A minibinder against a Streptomyces DUF7674 protein

Target, a DUF7674 domain-containing protein: MSTPTWWSELLGASQVLAESDREEVREWRNKPDGEDLVVPTERDEDDVPPLTARLGLLAGAFCKNVPAMPSEERRRVLGVLERIMATESHEDRTAVGTGFLEPLLMAWDEGFDLRLIWGELGRESRSFCLALNEFWGVESPDWMRGE

Starting binder: MSDEGQRKQFRKFAKWALKRLEKRYEIIKKRGGADPVVTKNLLKFIEIVKALLDKIEKGSDIREAKEAYEEVEEFREKYFFIVERIKVKERRKR

Here is the predicted structure of the unmutated complex.
């Protein structure tokens, strides 16, 4: 699972996300197998977690920091996701949709106040979330459908 | 990538995927609105991810683990495709 060309764009949108990913990659390289094992091996650009797991961890970090995150920073992150969902390959759209947007929506189901950023999501991102709710049989509230 | 490196990737992916799918199952159970077909498909997805993790934990040949990983990826691609079709369908109604 190679790092996509837009990865640096995503991390460049938010120092919080960039730091979270750097920490995750550091931990990955020091824990190559299982939680209690540390086997330092050669450094490798491909020695990173699977892409969907990296995206999921970024989605978690995003949700955790939204209350304190400047709105410009939030919009930058969500704007990068929207560009990927609207214009990139099927493979990249699948990664962002299932790796970032789905965890974001799942956080809503668990109490994250998604309303804080719903209006800042782009049309493709919002449409995916609505379709995901429909697929799983979760009723979207009026404010998601708010035409 | 080495066999050990691939196993590490598959293990992390399987553990992460399983955690997410089990959480999804709890969400749809709590809301009570899921279509029984969707629930059945979710449980099947959980089963194939568990099979991948099991093959890794047993130390199965890397080819067998890779086949199991590919089955998980095929399911994920079908899932994304269905969601994308829903998204397009909703736009046409507008």
């Amino acid at each position: 699972m190679s790092t996509p060309t837009w990865w640096s764009e995503l991390l460049g949108a938010s120092q919080v996300l960039a730091e979270s990913d750097r920490e995750e990659v550091r931990e990955w390289r020091n824990k190559p197998d299982g939680e209690d094992l540390v086997v330092p091996t050669e450094r490798d650009e491909d020695d990173v977690p699977p892409l969907t797991a990296r995206l999921g961890l970024l989605a978690g970090a995003f949700c955790k920091n939204v209350p304190a995150m400047p709105s410009e920073e939030r919009r930058r992150v969500l704007g990068v996701l929207e560009r990927i969902m609207a214009t990139e390959s099927h493979e990249d759209r699948t990664a962002v949709g299932t790796g970032f947007l789905e965890p974001l929506l799942m956080a809503w189901d668990e109490g994250f106040d998604l309303r804080l950023i719903w209006g800042e999501l782009g049309r493709e991102s919002r449409s995916f979330c609505l379709a995901l709710n429909e697929f799983w049989g979760v009723e979207s509230p009026d404010w998601m459908r708010g035409e | 990538m080495s066999d050990e490196g691939q196993r590490k990737q598959f293990r992390k992916f399987a553990k992460w995927a399983l955690k997410r799918l089990e959480k999804r199952y709890e969400i749809i159970k709590k809301r009570g609105g899921a279509d029984p077909v969707v629930t059945k498909n979710l449980l099947k997805f959980i089963e194939i991810v568990k099979a991948l993790l099991d093959k890794i934990e047993k130390g199965s040949d890397i080819r067998e683990a890779k086949e199991a990983y590919e089955e998980v990826e095929e399911f994920r691609e079908k899932y994304f495709f269905i969601v994308e079709r829903i998204k397009v369908k909703e736009r046409r109604k507008r």

The site is mostly helical. Binder helix 1 runs from target W28 and P50 past the acidic E102, D109 and E110. Helix 3 covers target T94, T98 and the hydrophobic stretch from F128 to W136, which helix 2 also touches. The structures and outcomes here all come from computation, and none is a laboratory measurement. Each design alters the template, the best binder so far, beginning with the starting sequence.

1. Y79→F, E84→V and R91→K, all in helix 3, are predicted to bind far worse than the template. F79 keeps the tyrosine's hydrophobic neighbours but lacks the hydroxyl that bonded to target E102. K91 loses the salt bridge to target E124, and V84 has no steady partner. The missing hydroxyl is a plausible cause, though it is not tested alone.

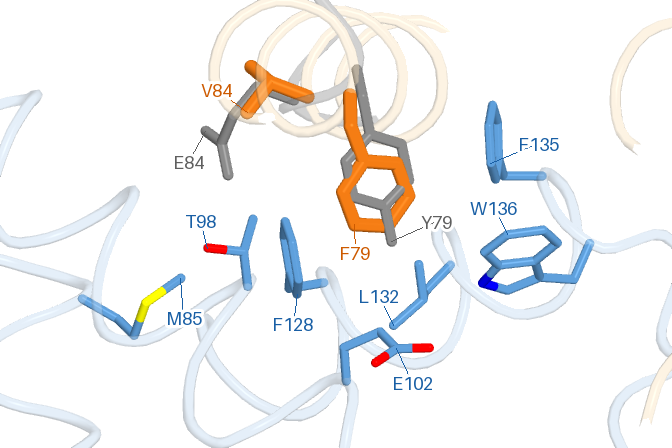
Y79→F and E84→V near target M85, E102 and W136, with old side chains gray, new ones orange and target residues blue. In every panel, a dashed line is a polar contact in that particular model; a bond that most other predictions lack is treated as absent in the text.

2. The binder bearing M1→F, I28→L and Y69→V is expected to hold the target far less well. L28 still meets target W136, V69 reaches target P50, and F1 finds no lasting contact. Binder K8 and Q9 lose their backbone hydrogen bonds to target W28 and V48, but the contacts do not reveal which change is responsible.

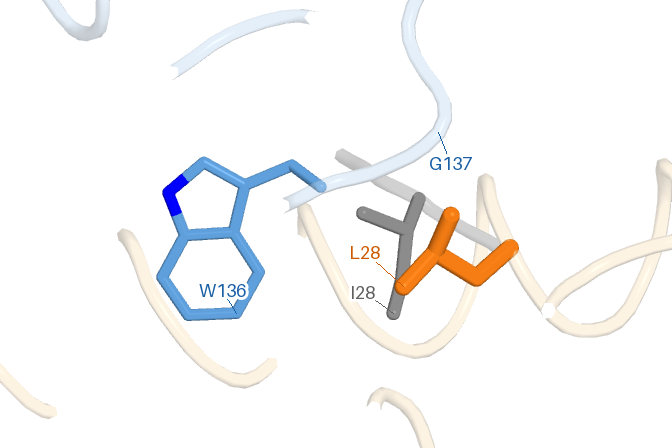
I28→L beside target W136 and G137.

3. With F80→N, I86→F and E90→G, estimated affinity is lower than the template's. Binder F80 lies among target H90, R93, T94, T98 and F128, whereas the small, polar asparagine reaches only T94. F86 keeps the isoleucine's partners. G90 removes a like-charge pairing with target E134, although glycine can destabilize a helix. I suspect chiefly the lost ring at 80.

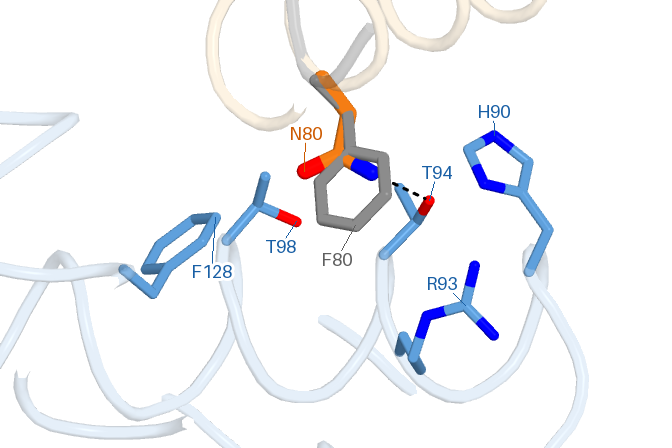
F80→N among target H90, R93, T94, T98 and F128.

4. The changes are R24→Y, I27→Y and F80→Q, and the modelled hold is much looser. Y24 hydrogen-bonds to target W136 but gives up the salt bridge to target E102. Y27 trades target M106 for V138, and Q80 retains only target T94 and F128. Losing both a charge pair and aromatic packing could account for the drop.

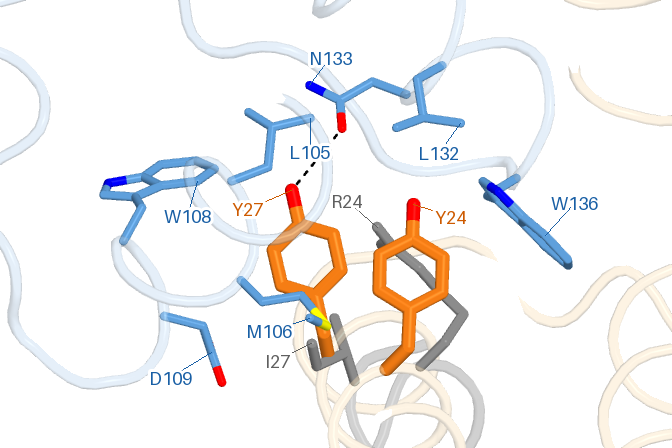
R24→Y and I27→Y near target M106, D109 and W136.

5. Given Q9→F, A34→I and E77→K, the target is predicted to find a tighter partner. F9 exchanges a backbone hydrogen bond to target V48 for packing against target M1, P49 and P50, and prolines make good partners for an aromatic ring. That seems the likeliest gain, since I34 has no steady contact and K77 loses the hydrogen bond to target H90. All three changes enter the template.

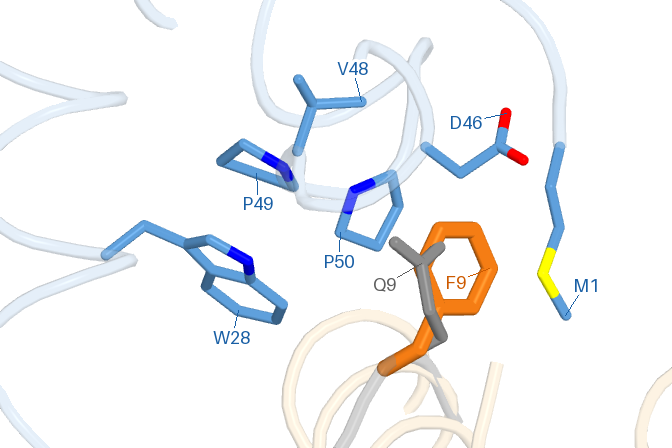
Q9→F near target M1, W28, V48, P49 and P50.

6. Computed affinity after F10→W, K77→R and E84→S stands about level with the template's. W10 gains contact with target W28, R77 only grazes target T94, and S84 has no regular partner. Binder K87 loses its salt bridge to target E124, so gains and losses may cancel. The template stays.

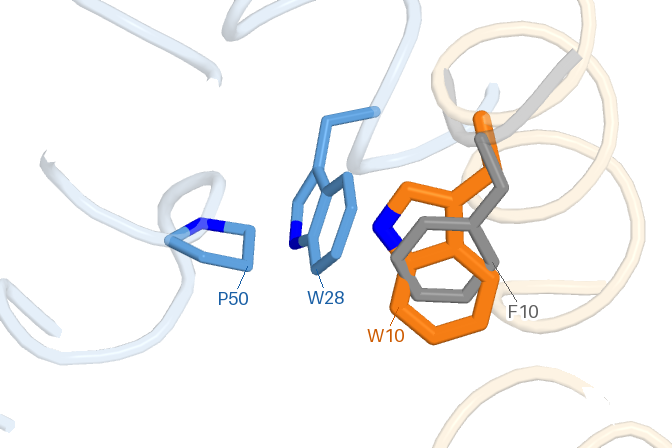
F10→W near target W28 and P50, with the old binder laid onto the new pose.

7. Against the template, W16→H, R76→M and I82→R are predicted to bind better. H16 keeps the tryptophan's contacts with target T52 and A53 and adds a hydrogen bond to the T52 backbone. M76 rests against target T98 without the arginine's hydrogen bond, and R82 stays on target F135. Binder Y79 also gains a hydrogen bond to target W136. The new bonds may explain the gain, and all three changes are carried forward.

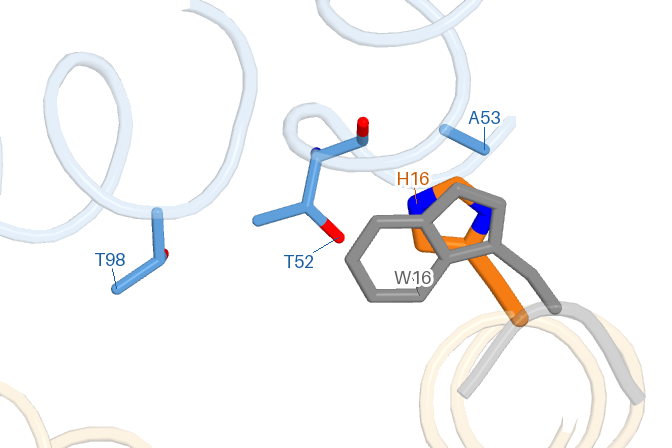
W16→H near target T52, A53 and T98.

8. A binder carrying E4→K, K12→A and K93→Y is expected to stick about as well as the template. K4 forms a salt bridge with target D36, while position 93 stays off the interface. A12 still touches target W28 and P50, suggesting that the lysine's length is dispensable. None of these changes is kept.

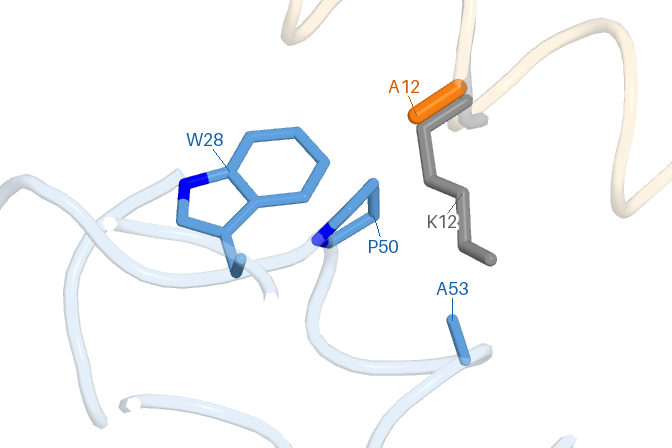
K12→A near target W28, P50 and A53.

9. The K23→L, K77→R and I86→Y variant has an estimated affinity close to the template's. L23 keeps contact with target M106 and E110 without the salt bridge to E110. R77 remains marginal, and Y86 meets target A131, E134 and F135 as isoleucine did. These positions appear tolerant, and the template is unchanged.

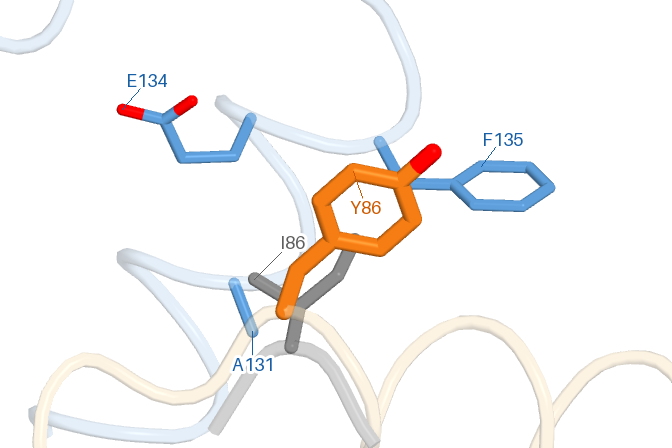
I86→Y against target A131, E134 and F135.

10. Next come K8→F, H16→I and Y69→F, with a looser predicted hold. F8 still lies against target W28 and I16 against target A53, but neither side chain can hydrogen-bond, so the bonds to the W28 and T52 backbones go. F69's new contact with target M1 apparently does not compensate.

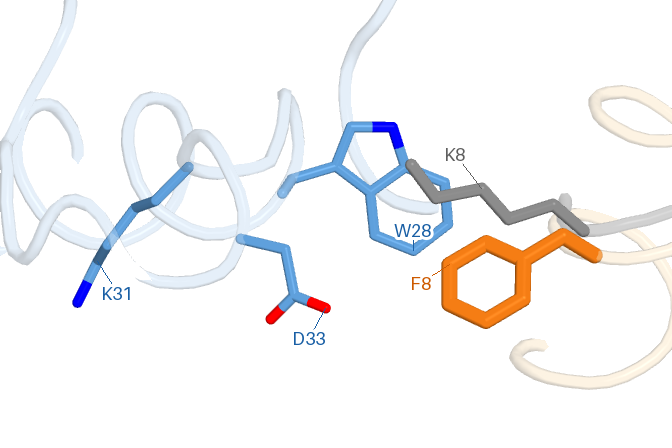
K8→F near target W28, K31 and D33.

11. With I27→V, F80→I and R82→V, the target should find a looser partner, according to the prediction. V27 no longer reaches target M106, I80 loses target M85 and R93, and V82 stays on target F135. Binder Y79 also loses its bond to target W136. The smaller side chains probably fill the interface less well, so hydrophobicity alone may not suffice at 80.

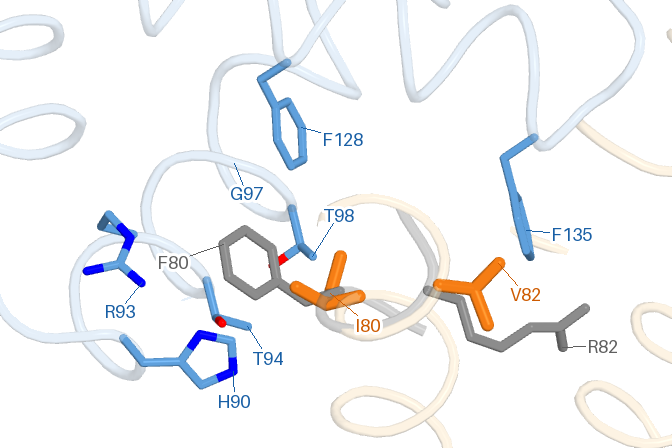
F80→I and R82→V near target H90, R93, T94, F128 and F135.

12. Modelled affinity after R20→V, K23→L and R24→F falls far below the template's. The salt bridges to target E102 and E110 vanish, as does R20's bond to the target T98 backbone, and the pose shifts. Since L23 was tolerated in design 9, I suspect the arginines, whose replacements leave the E102 charge without its positive partners.

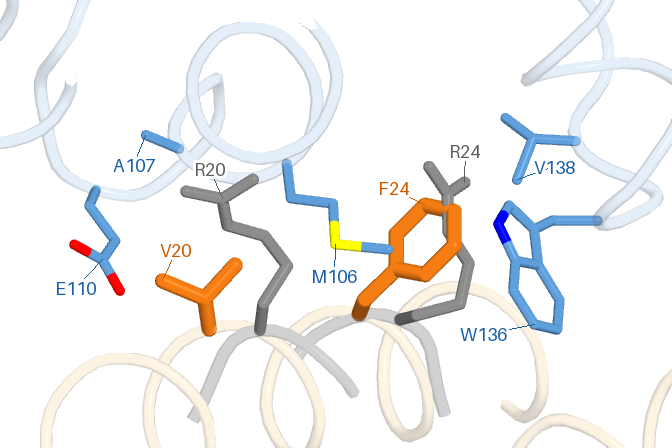
R20→V and R24→F near target M106, W136 and V138, with the old binder laid onto the new pose.

13. F13→H, F80→W and V83→W are predicted to do far worse than the template. The binder cannot be placed reliably, so its new contacts are unknown. F13 had rested against target P50, and V83 sat among target F128, A131, L132 and F135. Two tryptophans a helical turn apart may overcrowd this surface.

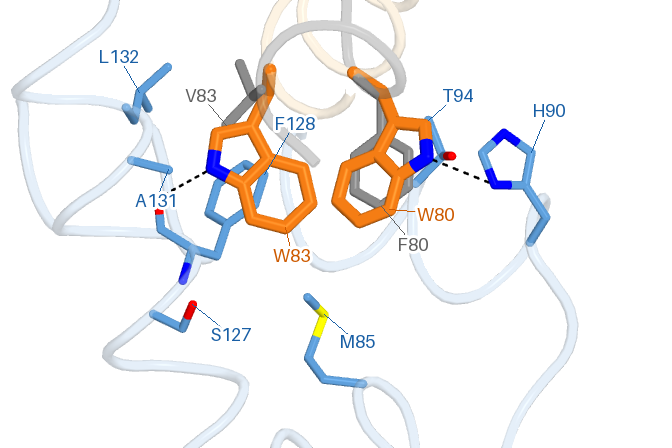
F80→W and V83→W near target H90, T94, F128, A131 and L132.

14. The binder with K8→N, R82→H and E84→N is expected to stick less well. N8 loses the backbone bond to target W28 and hardly reaches that residue, H82 only brushes target F135, and position 84 stays peripheral. Binder R91's salt bridge also goes. The shorter side chains at 8 and 82 may simply lack reach.

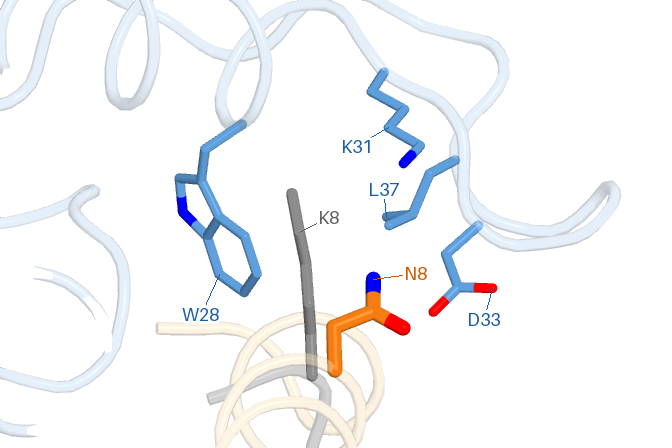
K8→N near target W28, K31, D33 and L37.

15. For Y69→W, F81→L and E84→Q, estimated affinity is near the template's. W69 gains target P50, T52 and A53, L81 keeps target H90, and Q84 remains marginal. However, the pose shifts, taking binder K8 off target W28 and binder F9 off P50. New packing seems only to replace old, and the template stands.

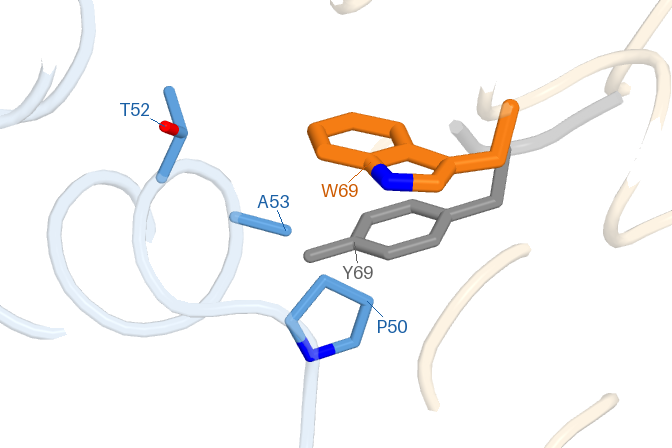
Y69→W near target P50, T52 and A53, with the old binder laid onto the new pose.

16. Here the changes are R20→I, F81→M and R91→H, and the computed hold is neither tighter nor looser. M81 keeps target H90, but I20 loses its bonds to target T98 and E102, and H91 the salt bridge to target E124. Those interactions look dispensable with binder R24 still present, which points to R24→F, or the combined loss, in design 12. The template is retained.

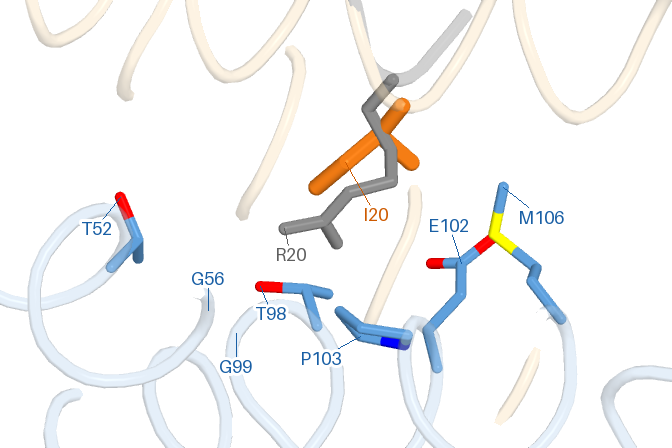
R20→I near target T98, E102, P103 and M106.

17. If H16→W, K23→A and M76→L are introduced, the target is predicted to find a looser partner. W16 lies against target G56, L57 and P103, without the histidine's bond to target T52. A23 loses target M106 and E110, while L76 keeps target T98. This fits a preference for histidine at 16, though the trimmed side chain at 23 could contribute.

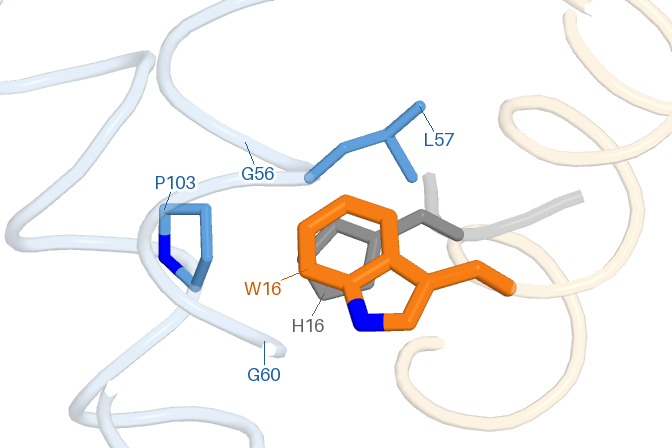
H16→W near target G56, L57 and P103, with the old binder laid onto the new pose.

The best binder is design 7, which carries Q9→F, W16→H, A34→I, R76→M, E77→K and I82→R. It is predicted to bind far better than the start, with a confidently modelled interface.

Final sequence: MSDEGQRKFFRKFAKHALKRLEKRYEIIKKRGGIDPVVTKNLLKFIEIVKALLDKIEKGSDIREAKEAYEEVEEFMKKYFFRVERIKVKERRKR

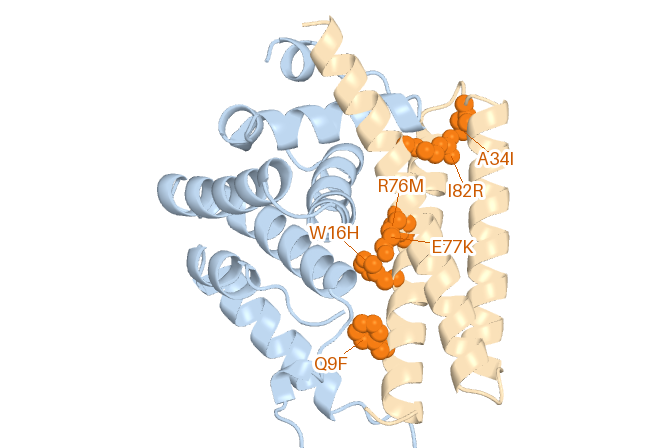
The final complex, with the target pale blue, the binder pale orange and side chains that differ from the start as orange spheres.

What the target wants must be inferred, because every design combines changes. On binder helix 1, the predictions favor a long hydrogen-bond donor at 8 for target W28, an aromatic at 9 for target P49 and P50, histidine at 16 for the target T52 backbone, and arginine at 24 for target E102. On helix 3, they favor tyrosine at 79, bonding to target E102 and W136, and phenylalanine at 80, spanning target H90, T94 and F128. They also support keeping compact valine at 83 and a long side chain at 82 against target F135.

Binder positions 12, 81, 86 and 91 appear more forgiving, as do 20 and 23 while R24 remains. The predictions argue against removing the hydroxyl at 79, shrinking 80, stripping helix 1 of the positive charges facing target E102, or crowding 80 and 83 with tryptophans.